# Mutating a nanobody against a ribonucleoprotein-associated protein

The target, the 13 kDa ribonucleoprotein-associated protein of *Eremothecium gossypii*: MSSTPNPKAFPLADAALTQQILDVVQQASNMRQLKKGANEATKTLNRGISEFIIMAADCEPIEILLHLPLLCEDKNVPYVFVPSRVALGRACGVSRPVIAASITTNDASAIKSQIYAVKDKIETLLI

The starting nanobody, numbered sequentially rather than by an antibody scheme: QVQLVESGGGVVQAGGSLRLSCAASGSSITRALAAWYRQAPGNVRRLVAAIRGLLGVTNYEDSVRGRFTISRDNAENTVSLQMNSLKPEDTAIYYCNVDVFREDTWTFVDSWGQGTQVTVSS

The predicted pose of the binder on its target:
């Protein structure tokens, strides 16, 4: 297991928060509240329907993700990196790596409280 | 075409402090990813600290966390590194790096300074 994450991939969730994020991603995927991919994540941000953005710190080259932190700032949407694109892909319900994902807004969602609990934790990393 | 000029390097006793400064011209660094890297003899260049975006989200190498502070002055278009509690292991050439996002090409344009030597004696 590599111990040298890309220094541009910050903030990086620790192991406990990573597991909480991936659990919510999986639940959001099941509820059809998830968009996968950097382009799809960008679209949700521009449409104002994203609750938070997850990126993979082992994306190579990392530069294909680095507009997302800037766009998130413009839209007041929290963002975070998790260590593994393979783990993120698995949480998204696909058998391929996923480098970025967006949890989408649904005011009637059965998992809204779980999404907001994780969102609050991500926000503490962006201060 | 961002030009970067570092200053503030020098020789200091262990436990001392230095402030590095990087003046940028040719483009605003307010929304950029700005960073300080260092390279000790025989080693690769490694990140020391970074600051990104309007919110100024930061990242630090573990060995400098709590001792070094990266900051940005938007009016002067400069990025600085305050280095406290210096140790001999901090001895290196320190390089300023700025990545500016170009929306028209959807790419980052990477610029580096020439480096400034920091030497910490015991």
């Amino acid at each position: 297991m590599s111990s040298t994450p890309n220094p541009k991939a910050f903030p990086l969730a620790d192991a406990a928060l990573t597991q909480q994020i991936l659990d919510v991603v999986q639940q959001a995927s099941n509820m059809r509240q998830l968009k996968k991919g950097a382009n799809e994540a960008t679209k949700t941000l521009n449409r104002g329907i994203s609750e938070f953005i997850i990126m993979a710190a082992d994306c190579e080259p990392i530069e294909i993700l680095l507009h997302l932190p800037l766009l998130c700032e413009d839209k007041n949407v929290p963002y975070v990196f998790v260590p593994s694109r393979v783990a993120l892909g698995r949480a998204c319900g696909v058998s391929r790596p996923v480098i970025a994902a967006s949890i989408t807004t649904n005011d009637a969602s059965a998992i809204k409280s779980q999404i907001y609990a994780v969102k609050d934790k991500i926000e503490t990393l962006l201060i | 075409q961002v030009q970067l000029v570092e200053s503030g390097g020098g020789v200091v006793q262990a436990g001392g402090s230095l402030r590095l400064s990087c003046a940028a011209s040719g483009s605003s660094i307010t929304r950029a990813l700005a960073a300080w890297y260092r390279q000790a003899p025989g080693n690769v260049r490694r990140l020391v600290a970074a600051i990104r975006g309007l919110l100024g989200v930061t990242n630090y190498e573990d060995s400098v966390r709590g001792r070094f502070t990266i900051s940005r002055d938007n009016a002067e278009n400069t990025v600085s590194l305050q280095m406290n509690s210096l140790k001999p292991e901090d001895t290196a050439i320190y390089y300023c790096n700025v990545d500016v996002f170009r929306e028209d090409t959807w790419t980052f344009v990477d610029s580096w300074g020439q480096g400034t030597q920091v030497t910490v004696s015991s």

The site spans a loop carrying target P7, K8 and F10, a helix carrying L66, H67, L70, E73 and D74, and the C-terminal helix around L126. The nanobody's CDR2 covers F10 and E73, while CDR3 lies along L66, H67 and L70.

Every structure and effect on binding here comes from computation, not experiment. Each trial mutates the parent sequence, the best design so far.

## CDR2 and the surface from F10 to E73

Is the G53->S, L55->N variant worth synthesizing for tighter binding? No, it is predicted to bind worse. Binder S53, like the glycine, only grazes target L70 and E73. N55 still rests against E73 and adds a hydrogen bond to target Y79. The contacts don't explain the decline, and either mutation could be responsible.

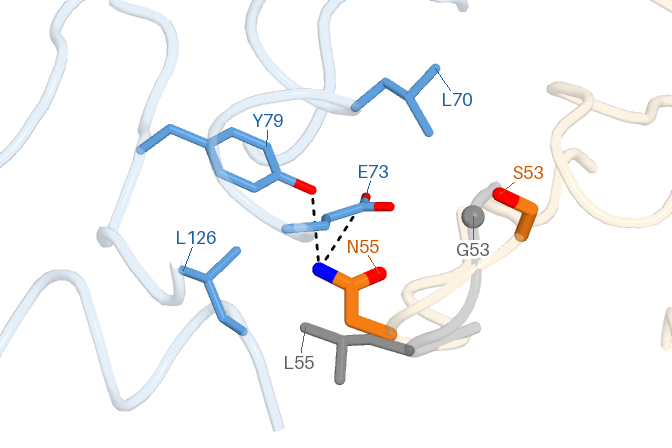
G53->S and L55->N near target L70, E73 and Y79, with old side chains gray, new ones orange and target residues blue. The close-ups each come from a single predicted structure, whose polar contacts are dashed; the discussion ignores those that don't recur across predictions.

Does G53->D hurt or help? It hurts predicted binding. The glycine's light touch on target L70 and E73 disappears, and the aspartate finds no steady partner. A negative charge may be unwelcome near E73, or the loop may need glycine's flexibility.

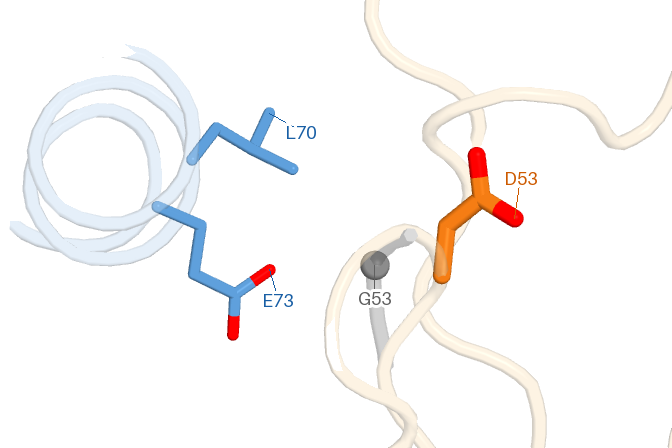
G53->D beside target L70 and E73.

Is G53->L with L55->D harmful or helpful? Very harmful, the model suggests. The variant has no reliable pose, so its contacts cannot be read. Crowding at 53 and repulsion between D55 and target E73 are both plausible causes.

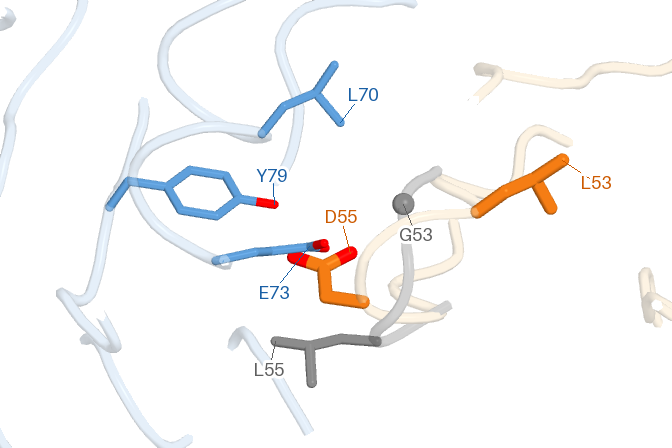
G53->L and L55->D laid onto the parent's pose, near target L70, E73 and Y79.

Is R52->M with F101->Y worth making? No, predicted binding is far worse. Binder R52 hydrogen-bonds to the backbone of target K8 and F10 and packs against F10 and P69. Methionine keeps only the F10 packing. In CDR3, Y101 preserves phenylalanine's contacts with target H67 and L70. The lost hydrogen bonds are the likelier problem, though this trial cannot separate the mutations.

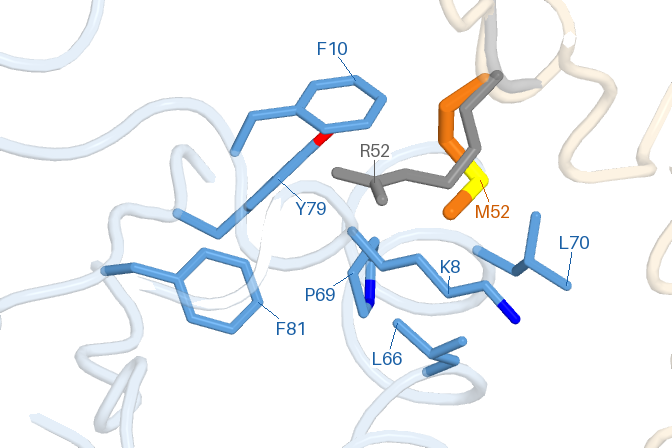
R52->M among target K8, F10, P69 and Y79.

Does V57->H hurt or help? It hurts badly in the prediction. Binder V57 packs against target F10 and L126. Histidine stays on L126 and hydrogen-bonds to its backbone but leaves F10, while binder F101 loses target L70. A polar ring seems a poor fit between these hydrophobic residues.

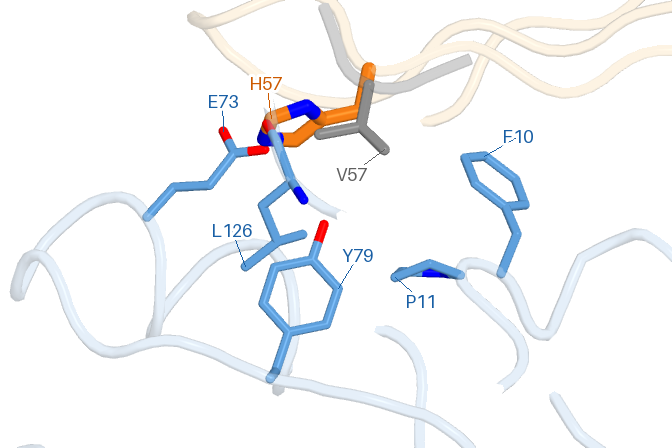
V57->H near target F10, P11 and L126.

Is N59->Y harmful or helpful? Neither, apparently: predicted binding is about the same. Binder N59 hydrogen-bonds to the backbone of target P7 and touches F10. Tyrosine gives up that bond but lies against both rings, perhaps an even trade. The parent keeps N59.

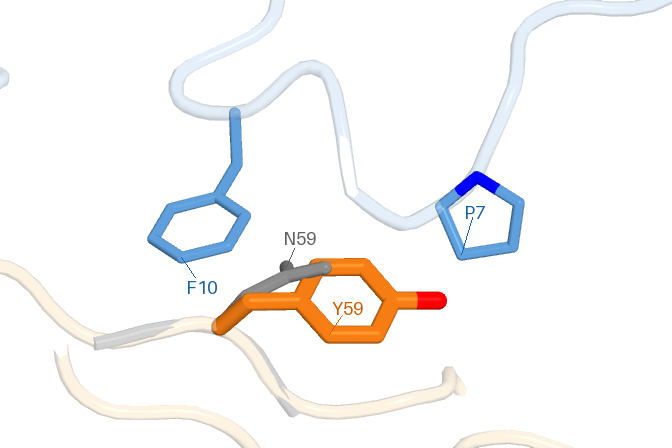
N59->Y beside target P7 and F10.

Does V57->S merit synthesis? No, it is expected to bind far worse, and the model settles on no dependable pose. Serine is small and polar, so it probably cannot replace valine's hydrophobic contact with target F10 and L126.

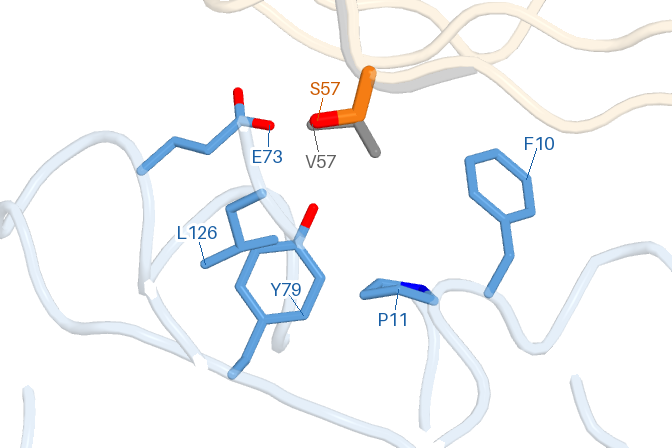
V57->S near target F10, P11 and L126.

## CDR3 on the helix, CDR2 beside it

Does F108->L hurt or help? It helps predicted binding and joins the parent sequence. Both side chains pack against target L66, so the contacts alone don't explain the gain. The smaller, branched leucine may sit more comfortably on the helix.

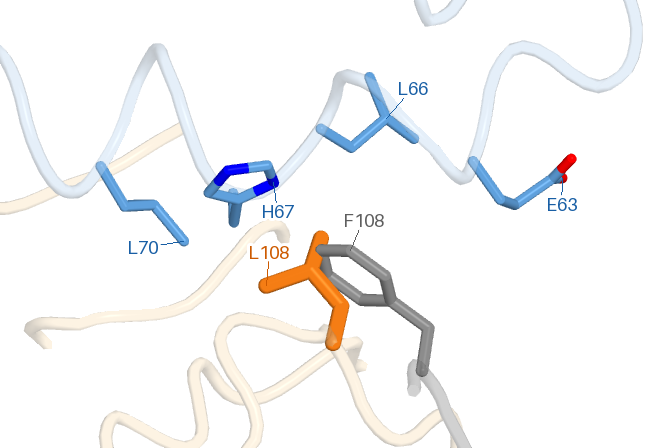
F108->L beside target L66, H67 and L70.

Is L55->E with N59->R harmful or helpful? Very harmful, by prediction. Binder E55 retains leucine's packing and backbone hydrogen bond with target E73, but brings negative charges together. R59 keeps the bond to target P7 and packs against P7 and F10. Binder N97 and D110 gain polar contacts with target K8, evidently not enough. Repulsion is the natural suspect, although neither mutation is tested alone.

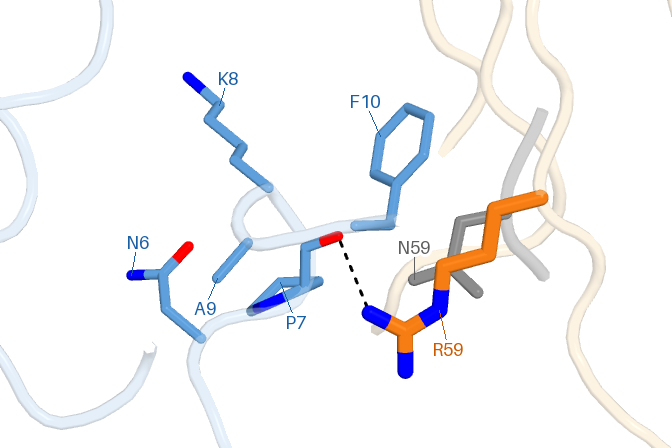
N59->R beside target P7, K8 and F10.

Is F101->Y worth synthesizing by itself? No, computed binding is worse. Either ring packs against target H67 and L70. The added hydroxyl gains no hydrogen bond to the target here, so it may be shielded from water without compensation.

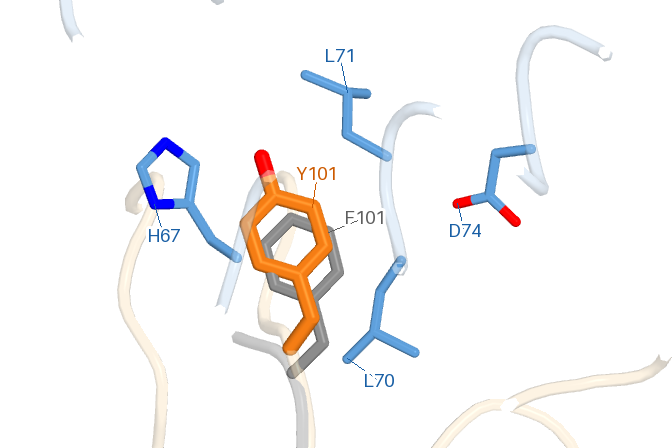
F101->Y near target H67, L70 and D74.

Does L55->R with F101->Y hurt or help? It helps predicted binding, and both mutations enter the parent sequence. Binder R55 keeps leucine's contacts with target E73, forms salt bridges with E73 and E123, hydrogen-bonds to N76 and packs against L126. Y101 remains on H67 and L70. Since F101->Y alone sets the same parent back, the gain probably comes from arginine complementing this acidic patch.

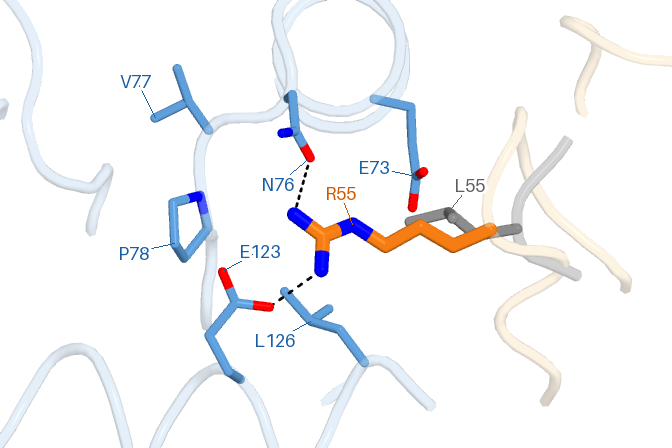
L55->R among target E73, N76, E123 and L126.

## Side chains facing F10 and L70

Is V57->L harmful or helpful? Harmful, according to the model. Leucine keeps valine's contacts with target F10 and L126 and adds P11, yet binder Y101 loses target L70. The longer side chain may shift the nanobody. With histidine and serine also faring worse, this spot seems sensitive to both size and polarity.

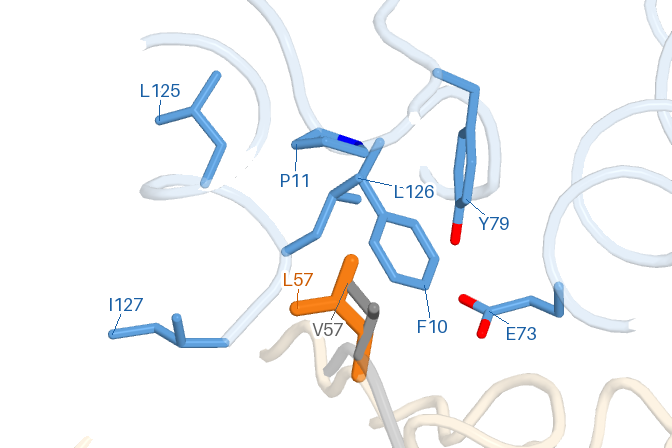
V57->L near target F10, P11 and L126.

Is the reversal L108->F worth making? No, it is predicted to bind worse. In this parent, binder L108 touches target L66, H67 and L70, and phenylalanine drops H67. Binder R55 also loses its E73 salt bridge, and W106 leaves target N39 and T42. Leucine is thus favored in both backgrounds, possibly because the ring displaces its neighbors.

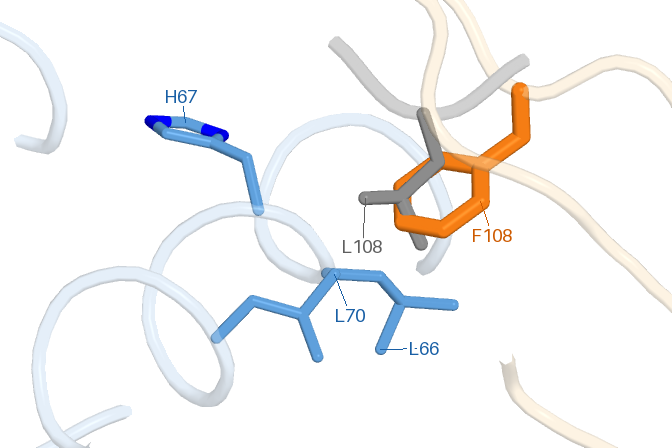
L108->F beside target L66, H67 and L70.

Does N59->I hurt or help? It hurts modelled binding. Isoleucine packs against target P7 and F10 but cannot supply asparagine's hydrogen bond. Binder A50 and R52 also lose their F10 packing. Tyrosine gave up the same bond without penalty, so isoleucine's branched shape may be the trouble.

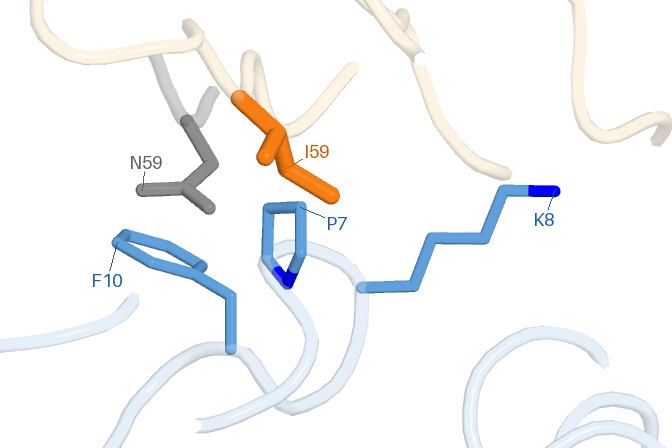
N59->I beside target P7, K8 and F10.

Is V100->T harmful or helpful? Helpful, the prediction says, and it is carried forward. Binder V100 has no steady target contact, and threonine merely brushes L70. Elsewhere, binder Y101 gains a hydrogen bond to target D74, and R52 and L54 gain contacts with E73, although L108 leaves H67 and L70. The benefit is probably indirect, through a resettling of CDR3.

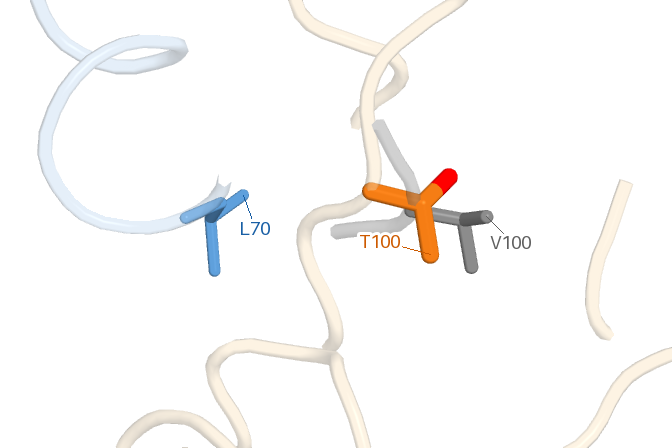
V100->T near target L70.

## What this target wants

The best design carries L55->R, V100->T, F101->Y and F108->L. Its pose is confidently modelled, and its predicted binding is far better than at the start.

Its sequence: QVQLVESGGGVVQAGGSLRLSCAASGSSITRALAAWYRQAPGNVRRLVAAIRGLRGVTNYEDSVRGRFTISRDNAENTVSLQMNSLKPEDTAIYYCNVDTYREDTWTLVDSWGQGTQVTVSS

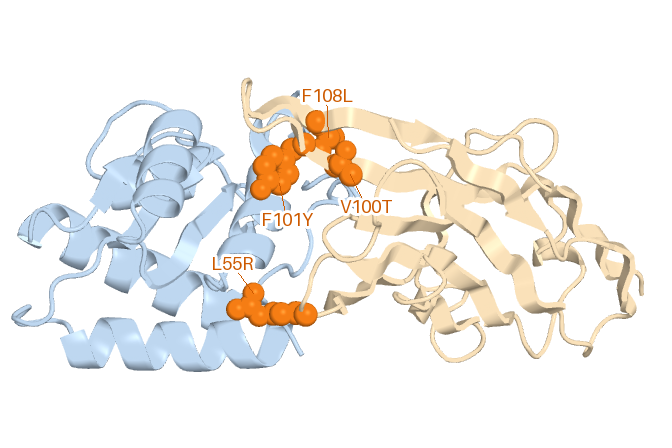
The final complex, with the target pale blue, the binder pale orange and the mutated side chains as orange spheres.

In CDR2, the predictions favor arginine at 55, facing target E73 and E123, and compact, hydrophobic valine at 57, against F10 and L126. They support keeping G53, and R52 with its hydrogen bonds to the target backbone. Position 59 accepts asparagine or tyrosine.

In CDR3, they favor threonine at 100 and leucine at 108, against target L66. The ring at 101 covers H67 and L70, but tyrosine is no improvement by itself. Binder W106 on H67 and the salt bridges from R31 to D74 and D99 to K8 also carry the modelled interface, though no trial mutates them.

The predictions argue against acidic residues near target E73, polar or larger side chains at 57, isoleucine at 59 and phenylalanine at 108.